Side-chain swaps in a minibinder against a DUF386 domain-containing protein

The target is a DUF386 domain-containing protein from Lentisphaerota, possibly a single domain of it, with the sequence: MIYDNWENLIKYSALMPDAIAVIEKFMAAVTAETPSGSYPLIGNEVKASVFDSKTNPLEKGVFEIHRQYMDLQTMLIGEEINYCRVTSNGLKPTMEFDVEKDYQLFGVDLSGAAKLLLKRNCFVIYFPEEAHLTSSTVNGESQTIKKIVFKIRYQN

The starting minibinder has the sequence: MEELIRLARELVEGYEKLYAEVQENPFKFREKAKEFREALKKAPPEGQIETLERFIRKAEEIDTVELDDPQEGRNFRGAILVLLEELLREAQ

Co-folded model of the target and the binder:
């Protein structure tokens, strides 16, 4: 997991130079008026998804993992809480891993989870196998948000 | 009223089809939102609030595991809810 301010994004260019370049370009072009939907940036290697959505109470949350793709997540409007664990170990799976859709879901258990405030000025990167629960309420009240999730194909 | 209900069904009961269309063309959701707003303006005022509240409750029950990415599915359900709640506020 990487949690950092956008001004520091260049520090990670050696890890994924082509992905960082298109992500910077996309972030420079997006606005509050950008439609919700999917935006292919590099074939099936990098995709942006823009969402007008709402934060959810924690009891409606799920932990999830991916194996083929990483997430880079940020906000355009509003704030949310993310919970992250270094692995899914100790979480109760609610399904078998779906190879075609690249996910597995788990029940909520915050033991050992990091709590992150996600806003416009920062981003979070979730690597494969890192369990994350996203779009949780900040102060217990559901709020309208606009967020971006980049899917970046993971090598190795 | 019929048009409003038809569009609400396409949005909430037809969410899988709309989700697939939006994955191919991100402007599709905005187009549906415009159609819905125009239908609301034309619909009789009685029953608008009850209709919107009914479809909000249905949208909250959308099973996002059936979509191809659960986070995108939850966010798409969220986008549907944001639209319906905005329309409910406009009808009040």
């Amino acid at each position: 997991m990487i949690y950092d301010n956008w001004e520091n994004l260049i520090k990670y260019s050696a890890l994924m130079p082509d992905a960082i370049a298109v992500i910077e370009k996309f972030m420079a072009a997006v606005t509050a008026e950008t439609p919700s939907g999917s935006y292919p940036l590099i074939g099936n290697e990098v995709k942006a998804s823009v969402f007008d959505s709402k934060t959810n109470p924690l009891e409606k949350g799920v932990f999830e993992i991916h194996r083929q793709y990483m997430d880079l997540q940020t906000m355009l409007i509003g704030e949310e809480i993310n919970y992250c664990r270094v692995t899914s170990n100790g979480l109760k799976p609610t399904m078998e891993f779906d190879v075609e859709k690249d996910y597995q879901l788990f029940g909520v258990d915050l033991s050992g989870a990091a709590k992150l405030l996600l806003k416009r000025n920062c981003f979070v990167i979730y690597f494969p196998e890192e369990a994350h629960l996203t779009s949780s309420t900040v102060n217990g009240e559901s709020q309208t948000i606009k967020k971006i999730v980049f899917k970046i194909r993971y090598q190795n | 009223m019929e048009e409003l209900i038809r569009l609400a069904r396409e949005l909430v009961e037809g969410y899988e089809k709309l989700y697939a269309e939006v994955q191919e063309n991100p402007f599709k959701f905005r187009e549906k939102a415009k159609e819905f707003r125009e239908a609301l303006k034309k619909a009789p005022p009685e029953g608008q609030i009850e209709t919107l509240e009914r479809f909000i409750r249905k949208a909250e029950e959308i099973d996002t595991v059936e979509l191809d990415d659960p986070q995108e599915g939850r966010n798409f359900r969220g986008a549907i809810l944001v639209l319906l709640e905005e329309l409910l506020r406009e009808a009040q």

All structures and binding effects described here are computed, and none is measured.

1. Engineered into the starting design, the Y15R swap is predicted to tighten binding greatly. Neither tyrosine nor arginine at this helix 1 position keeps a steady contact with the target, so the effect appears indirect. Elsewhere, binder Val22 and Phe29 come to rest against target Gly37 and Ser36, and target Lys47 trades its salt bridge with binder Glu72 for a hydrogen bond with Gln23. Binder Pro26 leaves target Gly37, and Val65 loses its backbone hydrogen bond to target Tyr103. This mutant becomes the incumbent, the best design so far.

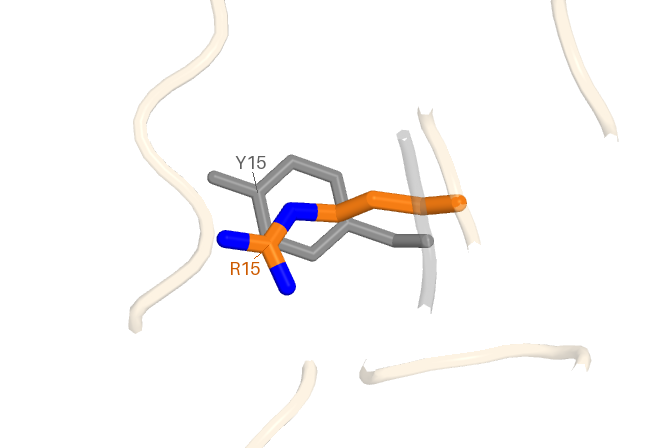
The Y15R site, with the old side chain gray and the new one orange; target residues, otherwise blue, are too distant to be drawn. Each close-up shows one of several predicted models, with close polar atoms joined by dashes; only those that persist from model to model count as bonds in the text.

2. Swap in V65K and the design ends up a much weaker binder in the prediction. This loop residue keeps its backbone hydrogen bond to target Lys101, but its packing moves from target Tyr103 to Leu105, and binder Pro70 parts from target Glu64. A compact hydrophobic side chain may suit the aromatic ring better than a flexible, charged one. Val65 stays.

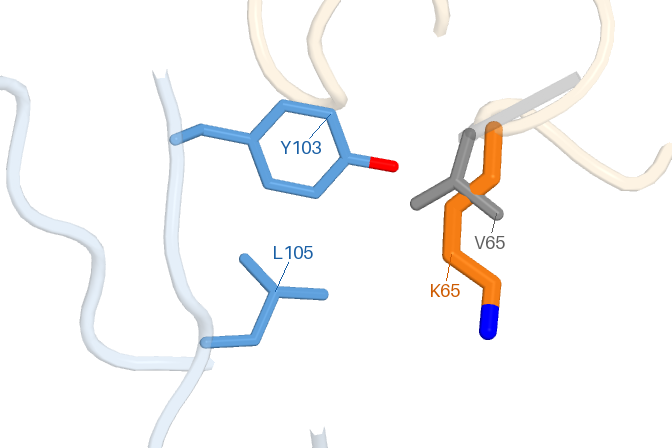
V65K with target Tyr103 and Leu105.

3. If D69T is engineered into the incumbent, the target is expected to find it a far looser partner. Binder Asp69, in the loop before helix 4, forms a salt bridge with target Lys151 and lies against His66 and Tyr103. Threonine only grazes target Lys101 and Tyr103, and the contacts gained with Y15R disappear. The salt bridge probably outweighs any repulsion from nearby target Glu64, and the aspartate is retained.

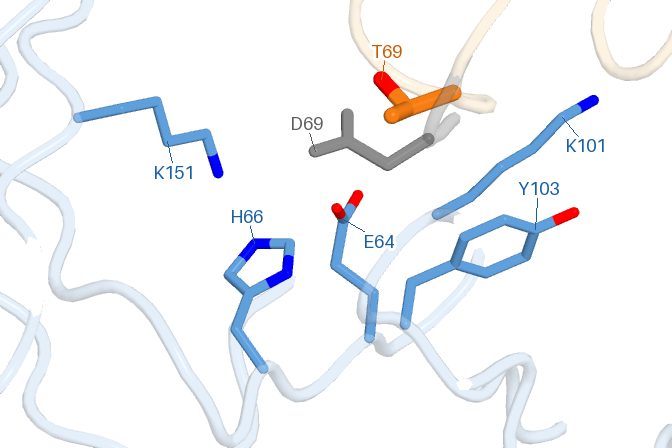
D69T with target Glu64, His66, Lys101, Tyr103 and Lys151.

4. Introduced together, P26L and D69I sharply loosen predicted binding. In the incumbent's loops, Pro26 rests on target Tyr39 and Asp69 pairs with target Lys151. The mutant cannot be placed reliably on the target, so its contacts are unknown. Losing the salt bridge would be consistent with D69T, but the proline swap may also contribute. Neither is kept.

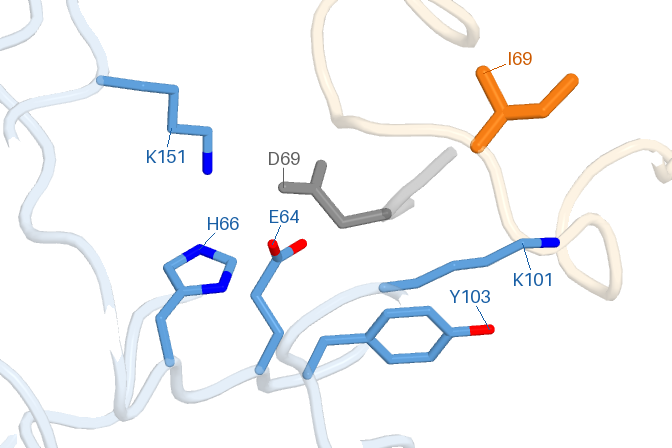
D69I overlaid on the incumbent's pose, with target Glu64, His66, Lys101, Tyr103 and Lys151.

5. Swap in T64V and the model yields a stronger binder. Valine replaces the hydroxyl of this loop threonine with a methyl group while preserving its branched shape. Neither residue has a lasting contact with the target, so the contacts do not explain the gain. T64V joins Y15R in the incumbent.

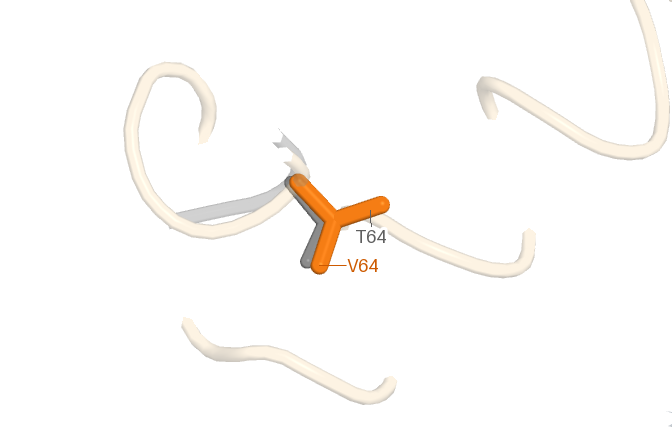
The T64V site, with no target residue near enough to draw.

6. With I49V, the target is predicted to find the binder a looser partner. The position lies in helix 3 and has no steady target contact before or after. Removing a methyl group might disturb the binder's own packing, but the interface offers no explanation. Ile49 remains.

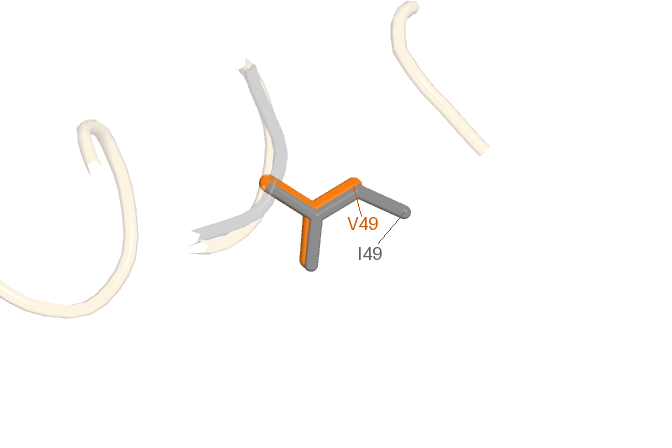
The I49V site, with no target residue within drawing range.

7. Engineered into the incumbent, R30Y and G78E greatly weaken computed binding. Binder Arg30, in helix 2, lies against target Pro35, while Gly78, in helix 4, brushes target Asp52, Ser53 and Lys54. No trustworthy arrangement emerges for the mutant. Glutamate could crowd this target strand or repel its Asp52, although that effect cannot be separated from the tyrosine's. Both swaps are discarded.

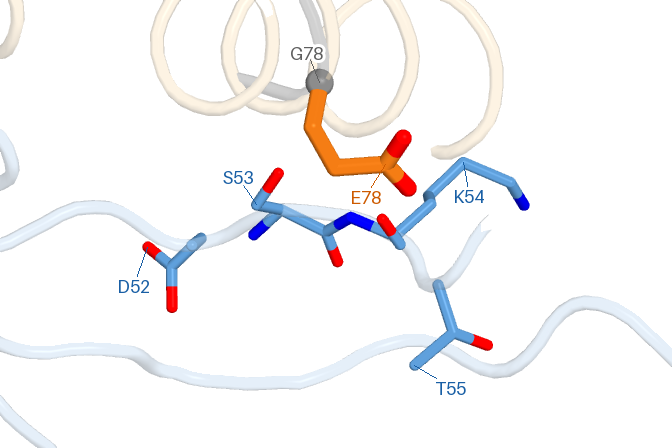
G78E overlaid on the incumbent's pose, with target Asp52, Ser53, Lys54 and Thr55.

8. Swap in F76I and the binder is modelled as much weaker. Phe76, in helix 4, packs against target Phe51, whereas isoleucine holds no stable contact with the target. Binder Gln23 and Val65 also lose their hydrogen bonds to target Lys47 and Lys101, respectively. The shorter, branched side chain presumably cannot reach the surface that the ring covers, and Phe76 stays.

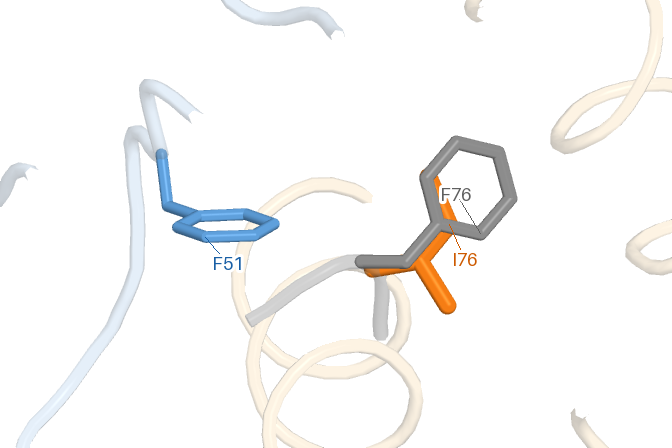
F76I with target Phe51.

9. If E16Q and N75Q are introduced, the target is expected to find the binder a far looser partner. Position 16, in helix 1, has no steady target contact in either form, and position 75, in helix 4, touches target Phe51 in both. The binder shifts, however: its Glu61 and Asp68 form salt bridges with target Lys60 and Lys101, while its Val22 and Gln23 lose their hold on target Gly37, Ser38 and Lys47. The longer amide at 75 may force this movement, but neither swap is tested alone. The incumbent stands.

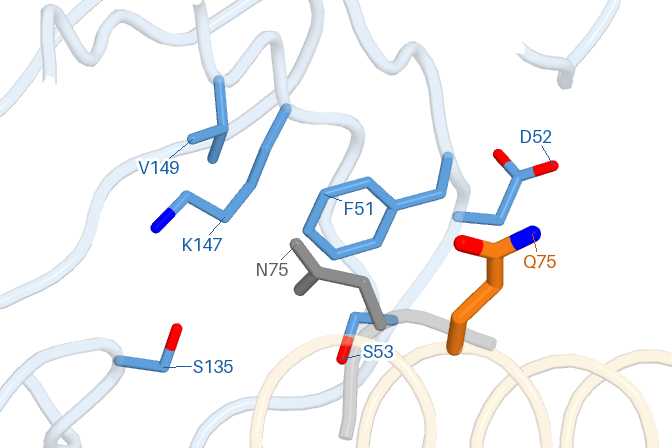
N75Q with target Phe51, Asp52, Ser53, Ser135, Lys147 and Val149.

10. Built into the incumbent, V65N and V82L loosen predicted binding severely. Loop residue Val65 sits against target Tyr103, and Val82, in helix 4, nestles among target Asp52, Ser53, Lys54 and Thr144. The mutant's placement is too uncertain to assign contacts. Asparagine may be too polar for the first site, or leucine too large for the second. Both valines are retained.

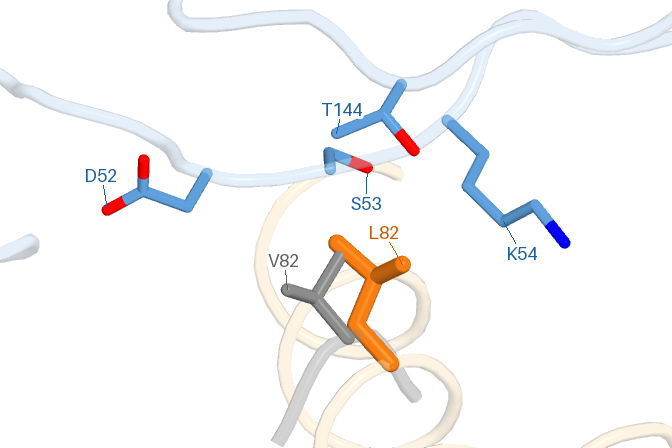
V82L overlaid on the incumbent's pose, with target Asp52, Ser53, Lys54 and Thr144.

11. Swap in A79Y and the computed result is a far weaker binder. This helix 4 position keeps its backbone-to-backbone hydrogen bond with target Asp52, and tyrosine adds packing against target Ser36 and Asp52. Yet binder Val22 leaves target Gly37, and Gln23 loses its hydrogen bonds to target Ser38 and Lys47. The bulky ring may win local contact at the expense of the wider fit. Ala79 stays.

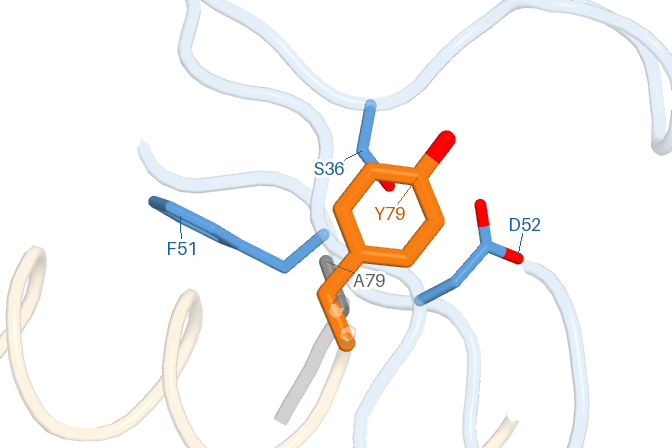
A79Y with target Ser36, Phe51 and Asp52.

12. If Q23L is engineered in, the target is predicted to find the binder an essentially unchanged partner. Gln23, in helix 1, hydrogen-bonds to target Ser38 and Lys47, which leucine merely skims. These bonds seem to add little, perhaps because water can satisfy the same groups. Their loss in earlier mutants is therefore unlikely by itself to explain those declines. The incumbent keeps Gln23.

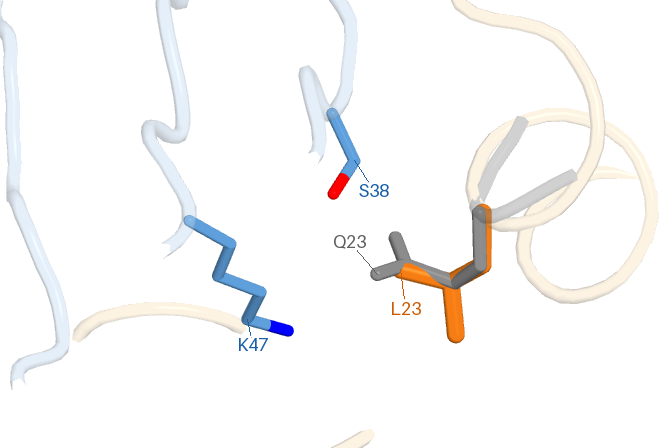
Q23L with target Ser38 and Lys47.

13. Engineered into the incumbent, R30S and N75L tighten modelled binding. In helix 2, Ser30 only lightly touches target Pro35 and Ser36, where arginine leans on Pro35. In helix 4, Leu75 preserves the contact with target Phe51, reaches Lys147 and gains a backbone hydrogen bond to Ser53. Binder Ala79 meanwhile exchanges its hydrogen bond with target Asp52 for packing against Phe51. Leucine plausibly suits the aromatic ring and the lysine's hydrocarbon stem, but the credit belongs to the pair. Both swaps are carried forward.

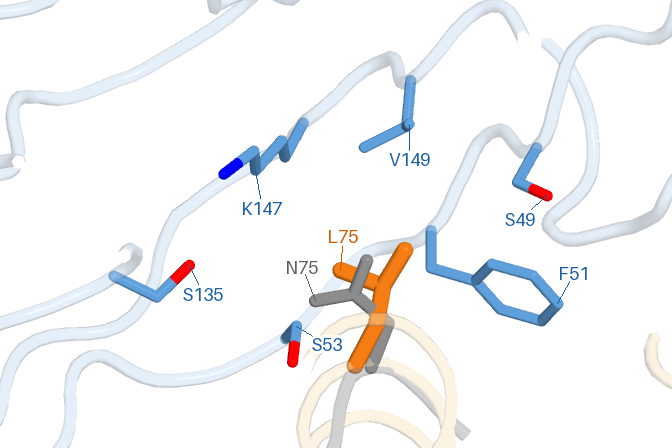
N75L with target Ser49, Phe51, Ser53, Ser135, Lys147 and Val149.

14. Swap in F76Q and predicted affinity falls steeply. Glutamine scarcely meets target Phe51, the partner of the helix 4 phenylalanine, and binder Asp69 loses its packing against target Glu64, His66 and Tyr103. Taken with F76I, this suggests that the site needs a large hydrophobic ring, which neither replacement supplies. Phe76 is kept.

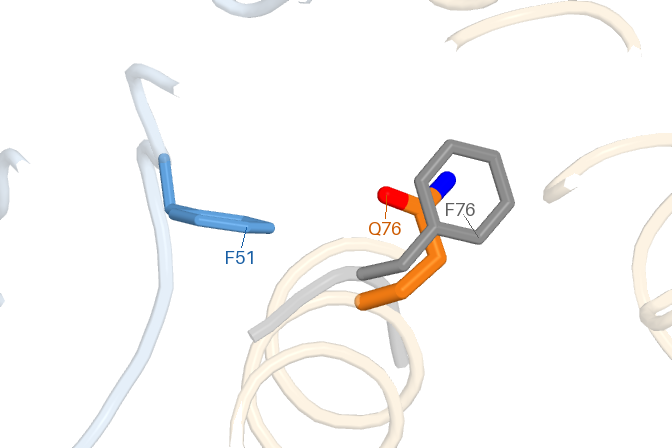
F76Q with target Phe51.

15. With F27W and E85K, the target is expected to find the binder a much looser partner. Tryptophan in helix 2 rests on target Pro35, as phenylalanine does. In helix 4, however, the salt bridge from Glu85 to target Lys54 gives way to two neighbouring positive charges. That reversal is the likelier cause, though a cost from the larger ring cannot be excluded. Neither swap is adopted.

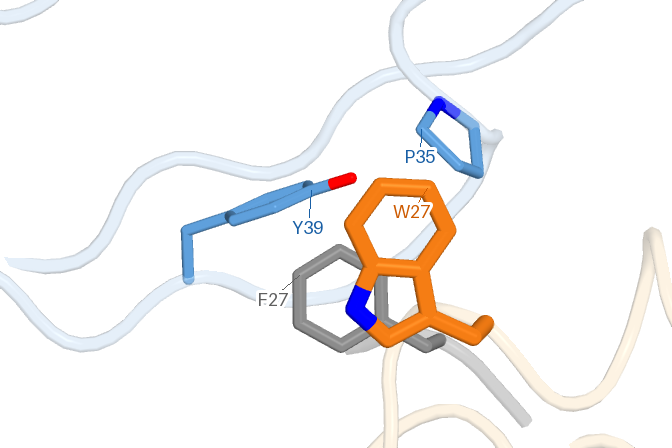
F27W with target Pro35 and Tyr39.

16. Introduced into the incumbent, P70D greatly loosens computed binding. Pro70, at the start of helix 4, lies on a hydrophobic patch formed by target Val62, Tyr103 and Leu105. The mutant yields no dependable model of the complex, so any explanation is tentative. Aspartate may bring its charge against the patch with too little hydrocarbon to cover it. Pro70 stays.

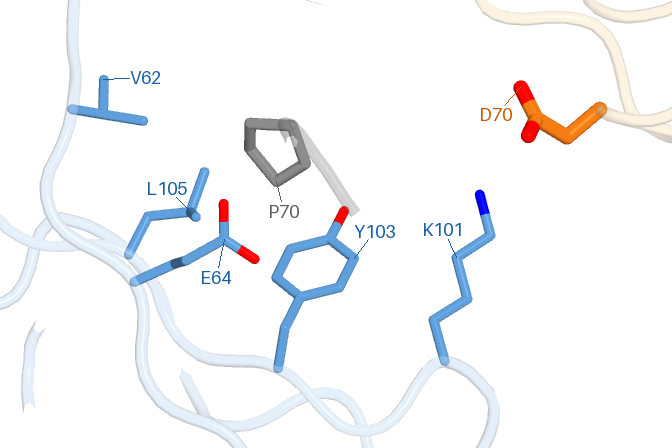
P70D overlaid on the incumbent's pose, with target Val62, Glu64, Lys101, Tyr103 and Leu105.

17. Swap in P70E and the design is predicted to bind about as well as the incumbent. Glutamate retains proline's contacts with target Val62 and Leu105 despite approaching the like charge of target Glu64. It gives up target Tyr103, which binder Val65 now touches. Negative charge alone therefore cannot explain P70D, and the extra methylene probably lets glutamate pack while holding its carboxylate clear of the patch. The incumbent is unchanged.

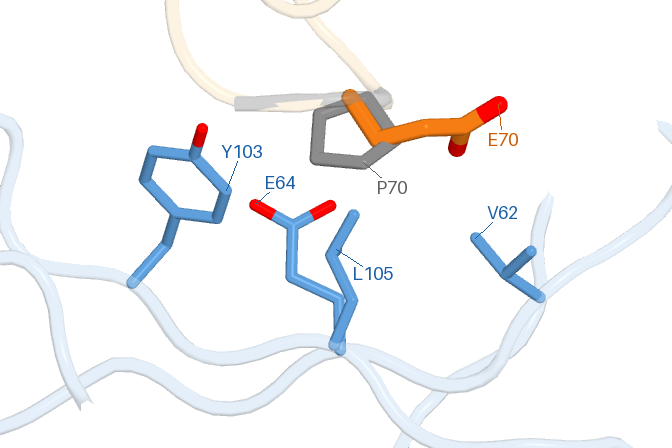
P70E with target Val62, Glu64, Tyr103 and Leu105.

The best design carries Y15R, R30S, T64V and N75L. It is predicted to bind far better than the start, through a confidently modelled interface, and has the sequence: MEELIRLARELVEGREKLYAEVQENPFKFSEKAKEFREALKKAPPEGQIETLERFIRKAEEIDVVELDDPQEGRLFRGAILVLLEELLREAQ

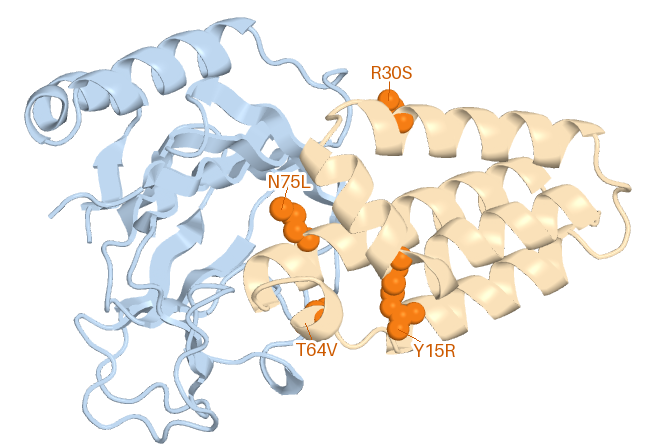
The final complex, with the target pale blue, the binder pale orange and side chains that differ from the start as orange spheres.

The predictions favor an interface carried by binder helix 4 and the preceding loop. Its centre is hydrophobic: Leu75, an aromatic Phe76 and a small Ala79 gather around target Phe51, with a compact Val82 beside target Ser53 and Thr144. Acidic residues flank it, binder Asp69 pairing with target Lys151 and Glu85 with target Lys54. Position 70 appears to need enough hydrocarbon to meet target Val62 and Leu105, which proline and glutamate both provide. Binder Gln71 hydrogen-bonds to target Asp71, Gln73 and Thr134, and Glu72 to target Ser49, although neither position is varied. At the periphery, binder Pro26 and Phe27 cover target Tyr39 and Pro35, while position 23 accepts glutamine or leucine. Arg15, Val64 and Ile49 are preferred without any steady target contact.

The predictions disfavor removing the acid at binder position 69 or the ring at 76, and placing lysine at 65, aspartate at 70 or tyrosine at 79. Glutamine at 75, glutamate at 78, leucine at 82 and lysine at 85 are also suspect, though the evidence against each comes only from paired swaps.